The target is the thiamine biosynthesis protein ThiS from Alphaproteobacteria.

Target sequence: MKITVNGTETEVQGDTLAAALDELGYGEAKVATAVNEAFVPATARDRALSPGDRVEIVAPRQGG

Starting minibinder sequence: GYSLDVRRNRVTVSHDGRVLLTAVLHVDRGLTLDVRPAPDVRVKIVGDLIFFVRRDDPPRLVAVTLQLDADGYIVGATVSDEDGNVLSRRDLQ

Here is the predicted structure of the unmutated complex.
């Protein structure tokens, strides 16, 4: 499905936020996330994604 | 710990008596959120959600969520860590 990650259109095969994060290389990372401008804590990332969802990923250290 | 000062158009987030950020909501300018972080705090604004990181402790992501009424005024604020633990919450009432 196509979603937006940090403003960039991104194709993912997983259908949950957790699966998408793992697919994108964030599976072990301490990050904060939001979907469609709503905070999604790490414990709630088994939530479903839909095509066109807007995902924001925030790391403690930019680029690092 | 974290503390909150919640006004109809402003929230101040503090930790151990030190102000970390002030967020001002300008309803008359199309619901614009102005955030003034302390020098050692970085922010990212996603709608009415503010993520911030304090640089002088081990890096930690914190989310500030604003609760707004139908006119766009602030009626509450919640501070959570990245795991969803509520660190502080304050209602305007």
């Amino acid at each position: 499905m196509k979603i937006t990650v940090n403003g960039t259109e991104t194709e993912v095969q997983g259908d949950t936020l957790a699966a998408a994060l793992d697919e994108l290389g964030y599976g072990e990372a301490k990050v904060a996330t939001a979907v469609n401008e709503a905070f999604v804590p790490a414990t709630a990332r088994d939530r479903a994604l839909s095509p066109g969802d807007r995902v924001e990923i925030v790391a403690p250290r930019q680029g690092g | 710990g974290y503390s909150l000062d919640v006004r109809r158009n402003r929230v101040t987030v503090s930790h151990d008596g030190r102000v970390l950020l002030t967020a001002v909501l300008h309803v008359d300018r199309g619901l614009t959120l102005d955030v003034r972080p302390a020098p050692d705090v970085r922010v990212k604004i996603v709608g009415d959600l503010i993520f911030f990181v304090r640089r002088d402790d081990p890096p930690r992501l914190v989310a500030v969520t604003l609760q707004l009424d139908a006119d766009g005024y602030i009626v509450g604020a919640t501070v959570s860590d990245e795991d969803g633990n509520v660190l502080s919450r304050r209602d305007l009432q």

All structures and binding effects here are computed rather than measured, and they may be mistaken.

Q: Imagine a candidate that differs from the starting binder, our first parent, only by L49R and F51N. Binder Leu49 rests on target Phe39, and binder Phe51 covers target Ala32, Ala34, Phe39 and Val58. How would its affinity compare?

A: Its predicted affinity is lower. No reliable pose emerges, but polar side chains probably suit this nonpolar patch poorly. Neither substitution can be blamed alone.

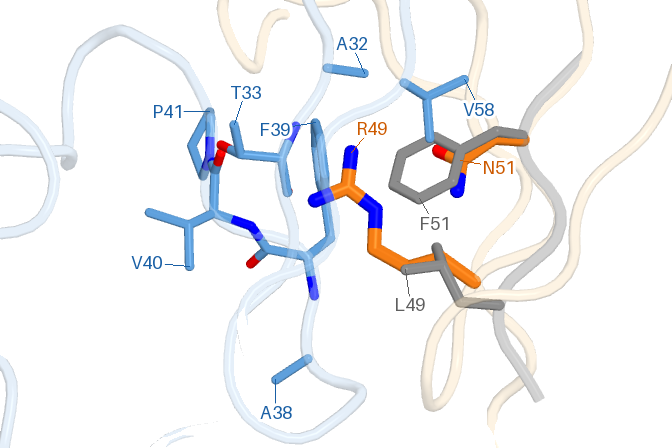
F51N and L49R are overlaid on the parent's pose near target Ala32, Phe39 and Val58, with old side chains gray, new ones orange and target residues blue. Only one of the repeated predictions is pictured each time, with dashes for its possible hydrogen bonds; some don't hold up in repeat predictions, and the text doesn't count them.

Q: Does a candidate with F51Q and E82Q outperform the parent? Binder Phe51 lies on that nonpolar patch, while loop residue Glu82 touches target Ala32 and shares a backbone hydrogen bond with target Ala42.

A: No, it is predicted to underperform, and its placement is uncertain. Trading the aromatic ring for an amide is a plausible cost, though E82Q may contribute.

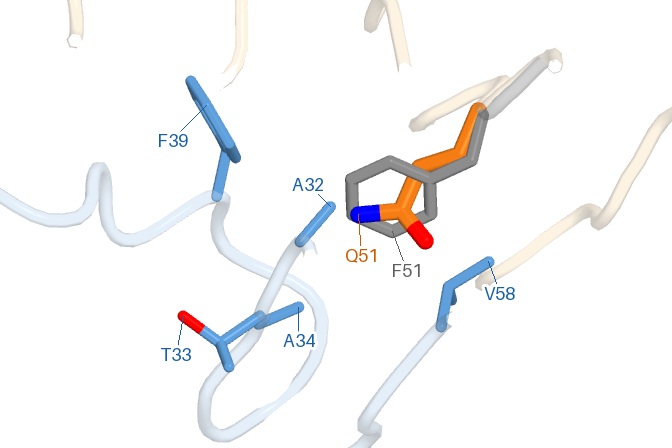
F51Q is overlaid on the parent's pose beside target Ala32, Ala34, Phe39 and Val58.

Q: Binder Asp81, in a loop, only grazes target Phe39. Which binds more tightly, the D81L candidate or the parent?

A: The parent does, by prediction. The candidate has no dependable pose, and so faint an original contact does not explain the loss.

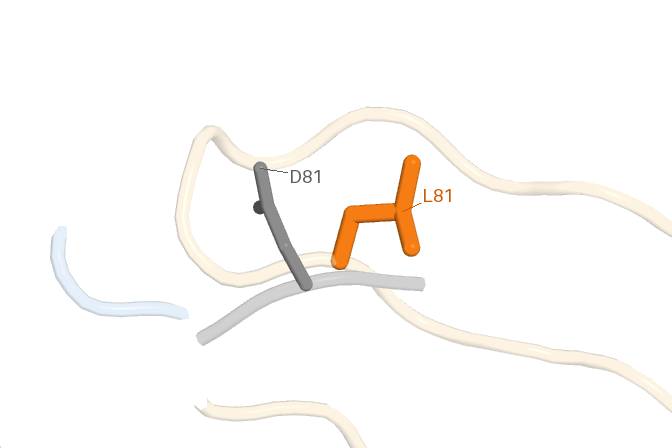
D81L is shown with no target residue near enough to draw.

Q: Binder Leu61 sits on a strand among target Val31, Ala32, Val58, Ala59 and Pro60. What would L61R do to affinity?

A: It lowers the computed affinity and leaves the binding arrangement unresolved. A long, charged side chain is probably hard to accommodate among these nonpolar neighbours.

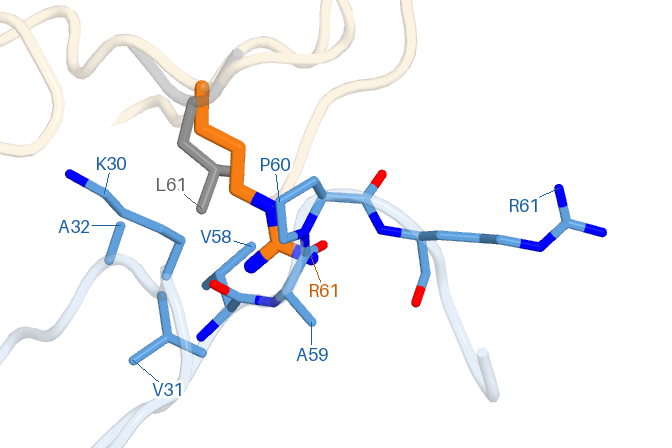
L61R is overlaid on the parent's pose among target Val31, Ala32, Val58 and Pro60.

Q: Take binder Phe51, on the nonpolar patch, and Glu82, beside target Ala32 and Ala42. Does combining F51T with E82W improve on the parent?

A: No, predicted binding weakens, and the complex cannot be modelled with confidence. Threonine may cover too little of the patch, but its effect cannot be separated from tryptophan's.

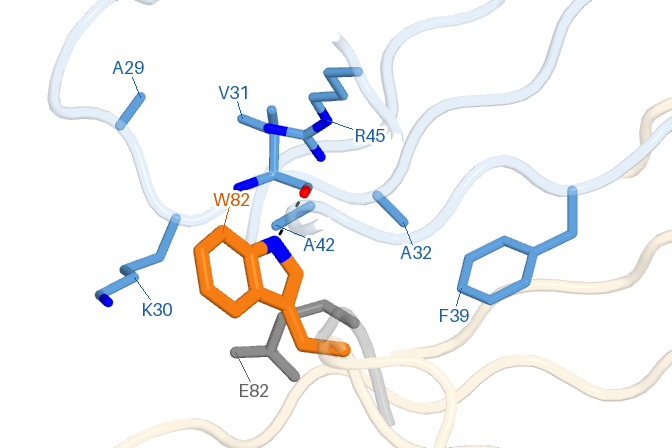
E82W appears with target Val31, Ala32, Phe39 and Ala42.

Q: Binder Ala63 puts its methyl group against target Phe39. Between the A63Y candidate and the parent, which holds the target more tightly?

A: The parent is expected to. The candidate finds no convincing pose, perhaps because tyrosine needs more room than this strand position offers.

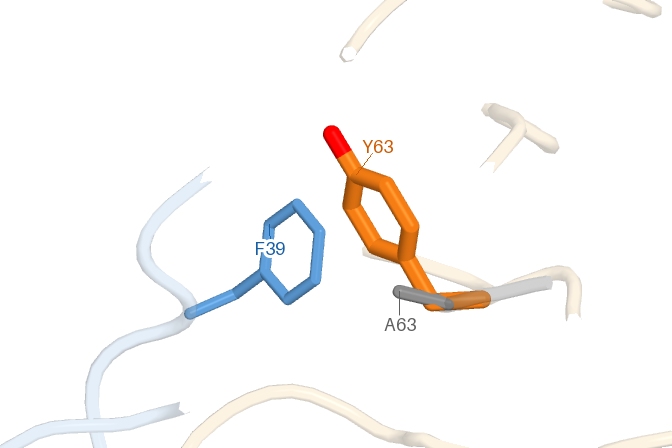
A63Y is shown beside target Phe39.

Q: Binder Lys44 forms a salt bridge with target Glu56 and, like binder Phe51, touches target Val58. How would a candidate with K44L and F51L compare?

A: Its predicted affinity is lower, and its pose is uncertain. Leucine supplies neither a charge nor an aromatic face, and either loss could matter.

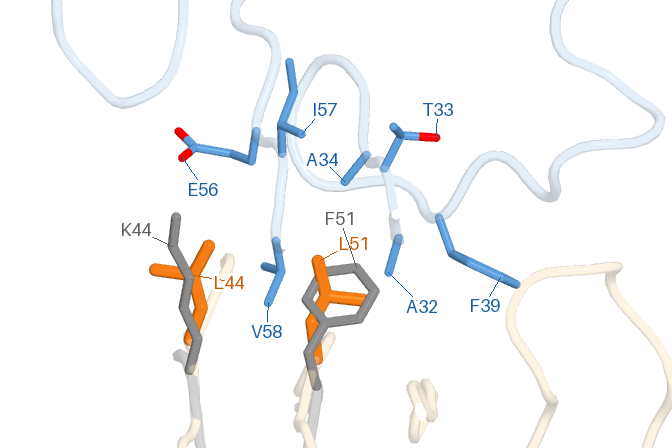
F51L and K44L appear with target Ala32, Phe39, Glu56 and Val58.

Q: Does E82V alone, replacing the binder glutamate that meets target Ala32 and Ala42, outperform the parent?

A: Yes, it is predicted to bind better. Binder Val82 keeps the Ala32 contact and the backbone hydrogen bond to Ala42, and adds target Val31. A compact nonpolar side chain probably suits these neighbours better than a carboxylate. This candidate becomes the parent.

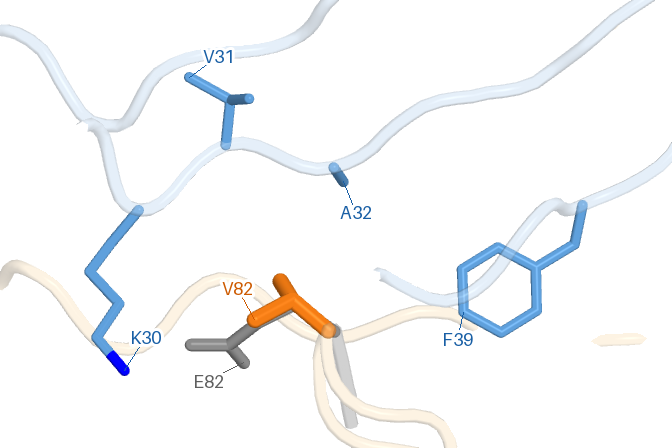
E82V is shown with target Lys30, Val31, Ala32 and Phe39.

Q: Binder Gly47, in a loop, scarcely reaches target Glu37, and binder Thr65, on a strand, just brushes target Phe39. Which binds more tightly, the parent or a candidate with G47K and T65E?

A: The candidate does, as modelled. Lys47 now lies against Glu37, and Glu65 against Phe39. Longer side chains may extend the interface, with lysine also complementing the target's negative charge, but neither substitution is tested alone. Both carry forward.

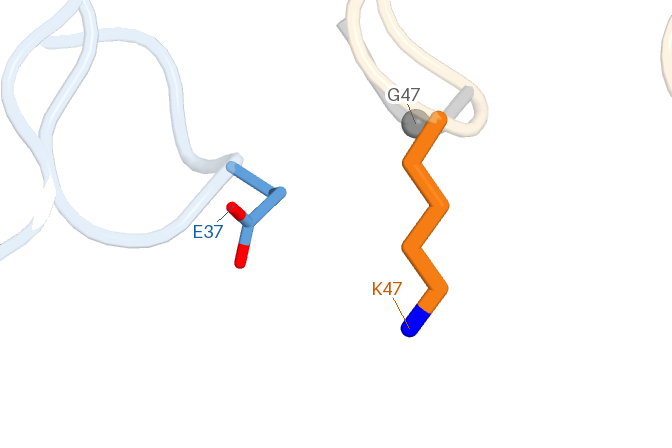
G47K is shown beside target Glu37.

Q: Imagine changing only binder Leu61, nestled against target Val31, Ala32, Val58, Ala59 and Pro60. How would L61E affect affinity?

A: Predicted affinity falls sharply. Of those partners, Glu61 retains only Pro60. As with arginine, the likely difficulty is placing a charge in nonpolar surroundings.

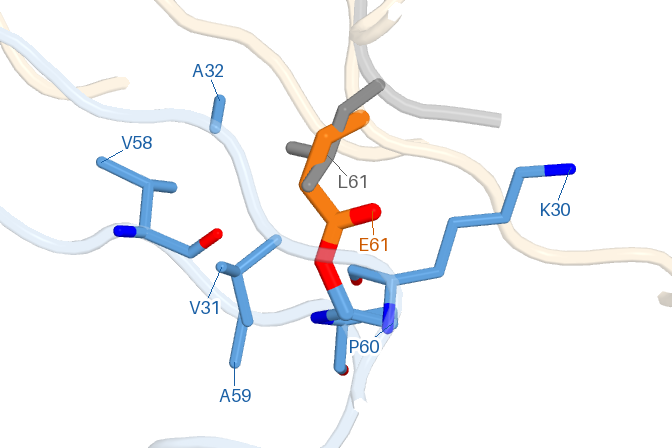
L61E appears among target Val31, Ala32, Val58 and Pro60.

Q: Does L61V, replacing the same leucine among the same target neighbours, outperform the parent?

A: Yes, by a large predicted margin. Val61 touches target Ala32, Val58, Ala59 and Pro60, while the contact with target Val31 passes to binder Val82. Valine favors strands, and its smaller size may let the surfaces fit together better. L61V joins the parent.

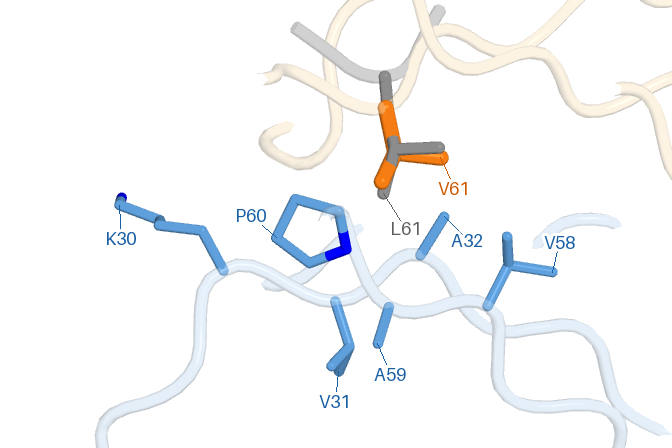
L61V appears among target Val31, Ala32, Val58 and Pro60.

Q: Binder Arg60 only skims target Pro60, while binder Glu65, on the same strand, rests on target Phe39. Which binds more tightly, a candidate with R60Y and E65G or the parent?

A: The parent does, in the prediction. Tyr60 remains marginal, Gly65 has no lasting contact, and binder Phe51 loses a contact it makes with target Thr33 in the parent. Glycine may both uncover Phe39 and loosen the strand, although R60Y could share the blame.

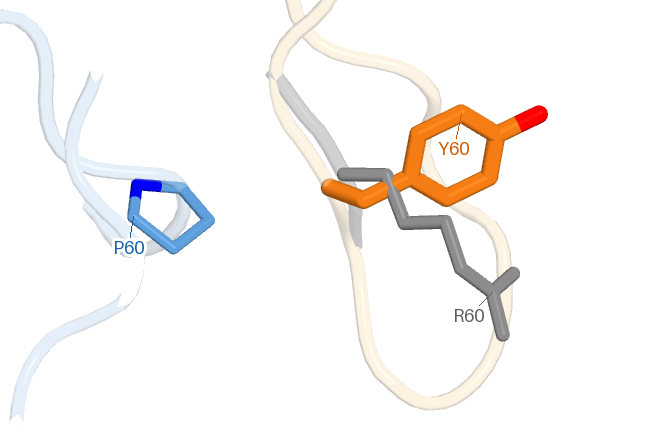
R60Y is shown beside target Pro60.

Q: Binder Asp81 grazes target Phe39, and binder Asp83 makes a backbone hydrogen bond with target Thr43. How would affinity change with D81V and D83Y in this loop?

A: Computed affinity drops greatly. Val81 still hardly meets Phe39, and Tyr83 leans on target Ala42 without the hydrogen bond. Binder Arg42 also loses target Ala59 and Gln62, and binder Phe51 loses target Thr33, suggesting that the altered loop shifts the wider interface.

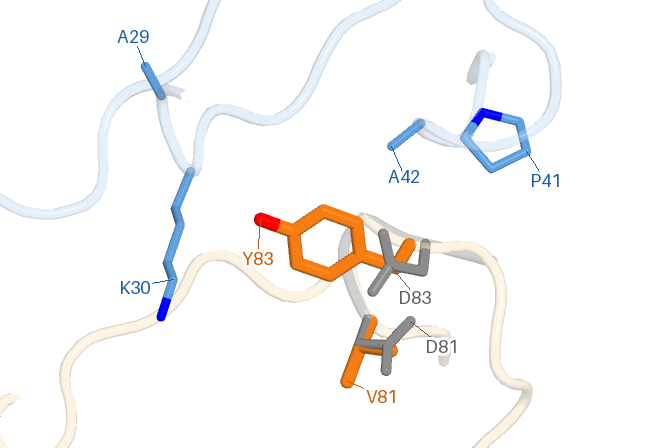
D83Y and D81V appear with target Ala29, Lys30, Pro41 and Ala42.

Q: Does D83Q alone, at the binder position bonded to target Thr43, beat the parent?

A: No, predicted binding is about level, and the parent stays. Gln83 preserves the backbone hydrogen bond, which suggests that the negative charge here is dispensable.

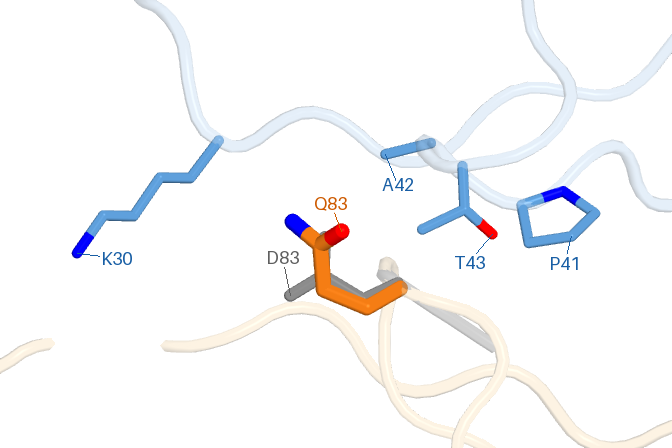
D83Q is shown with target Pro41, Ala42 and Thr43.

Q: Binder Arg42 reaches from a strand to hydrogen-bond with the backbone of target Ala59 and touch target Gln62. Which binds more tightly, the R42D candidate or the parent?

A: The prediction favors the parent. Asp42 makes no stable contact, probably because it is short and cannot donate that hydrogen bond. Binder Arg55 also comes near the like-charged target Arg61, and binder Phe51 loses target Thr33.

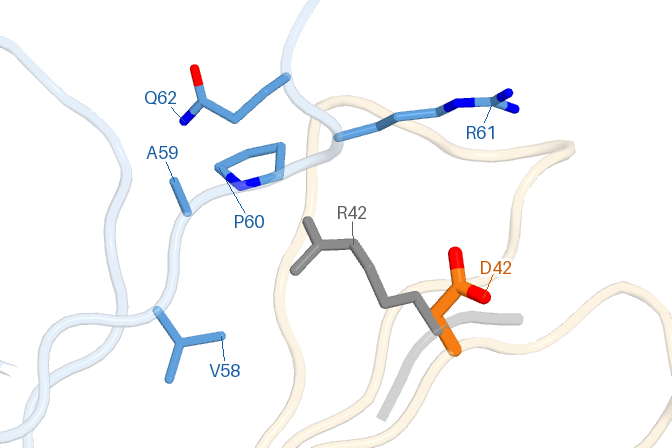
R42D appears with target Ala59, Pro60, Arg61 and Gln62.

Q: Suppose the only substitution is A63G, where the binder's alanine meets target Phe39. How would affinity compare?

A: It is predicted to be lower. Gly63 has no persistent contact, and binder Phe51 loses target Thr33, although binder Leu49 gains target Ala38. Together with the tyrosine result, this suggests a space that a methyl group fills well.

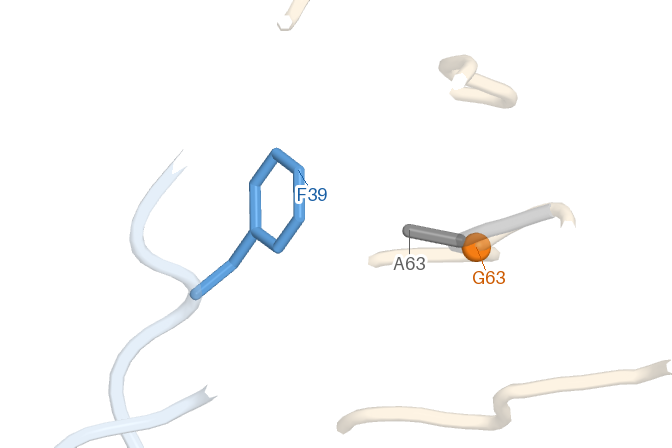
A63G is shown beside target Phe39.

Q: Binder Leu49 also meets target Phe39, from the adjacent strand. Does L49F outperform the parent?

A: No, its modelled binding is far weaker. Phe49 still touches Phe39, but binder Phe51, Glu65 and Asp83 lose their respective contacts with target Thr33, Phe39 and Thr43. The larger ring may wedge the surfaces apart.

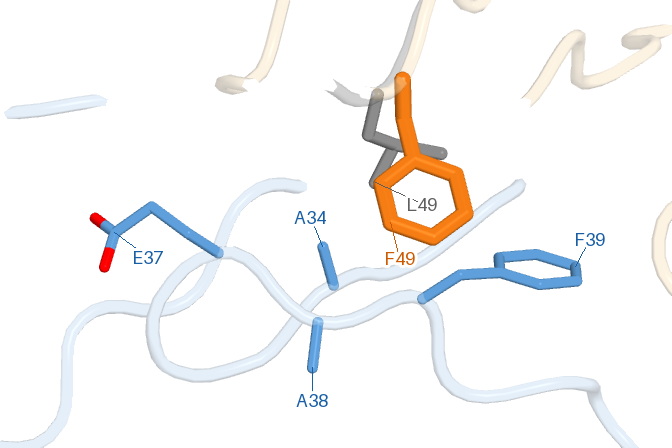
L49F appears with target Ala34, Glu37, Ala38 and Phe39.

Q: Binder Phe51 spans target Ala32, Thr33, Ala34, Phe39 and Val58. Which binds more tightly, the F51I candidate or the parent?

A: The parent does, by a wide predicted margin. Ile51 reaches only Ala32 and Val58. This substitution isolates position 51 and suggests that being nonpolar is not enough: the breadth of the ring seems to matter.

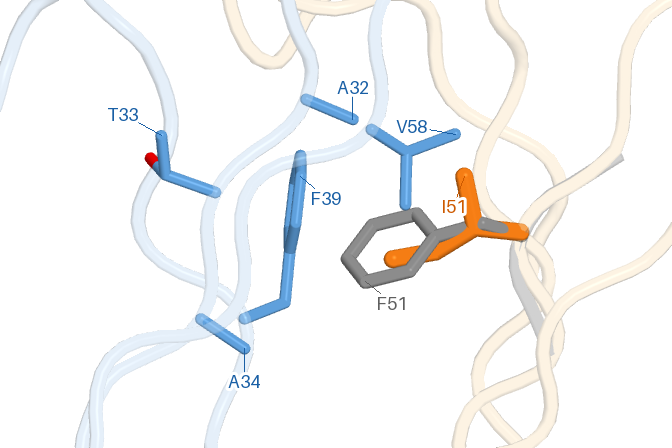
F51I is shown with target Ala32, Thr33, Ala34, Phe39 and Val58.

Q: Binder Val53 sits on a strand against target Pro60. How would a candidate with only V53I compare?

A: Its expected affinity is lower. Ile53 keeps Pro60, but binder Arg42 loses target Ala59 and Gln62, and binder Phe51 loses target Thr33. Even one extra carbon may push nearby contacts out of reach.

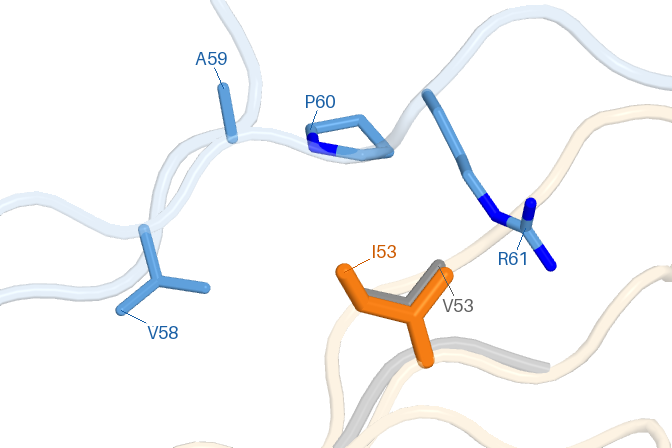
V53I appears with target Val58, Ala59, Pro60 and Arg61.

The best candidate overall carries G47K, L61V, T65E and E82V. It is predicted to bind far better than the starting design, with a confidently modelled interface.

Final sequence: GYSLDVRRNRVTVSHDGRVLLTAVLHVDRGLTLDVRPAPDVRVKIVKDLIFFVRRDDPPRVVAVELQLDADGYIVGATVSDVDGNVLSRRDLQ

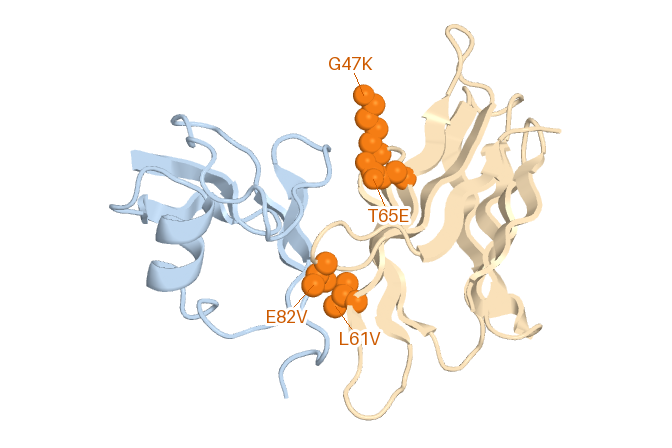
The whole final complex shows the target in pale blue and the binder in pale orange, with side chains that differ from the start as orange spheres.

So what does this target want? The predictions favor closely fitted nonpolar side chains over target Ala32, Ala34, Phe39, Val58 and Pro60. On the binder, that means a broad ring at Phe51, leucine at 49, a small alanine at 63, and compact valines at 53, 61 and 82.

Around that core, the favored design pairs binder Arg42 with the backbone of target Ala59, and binder Lys44 with target Glu56 and Asn6. Binder positions 82 and 83 make backbone hydrogen bonds with target Ala42 and Thr43, with either aspartate or glutamine serving at 83. Binder Lys47 and Glu65, supported only as a pair, add contacts with target Glu37 and Phe39.

The predictions argue against a charge at binder position 61, aspartate at 42, leucine at 81, giving up the ring at 51 or the methyl at 63, and adding bulk at 49, 53 or 63. On this surface, size and shape appear to count as much as nonpolar character.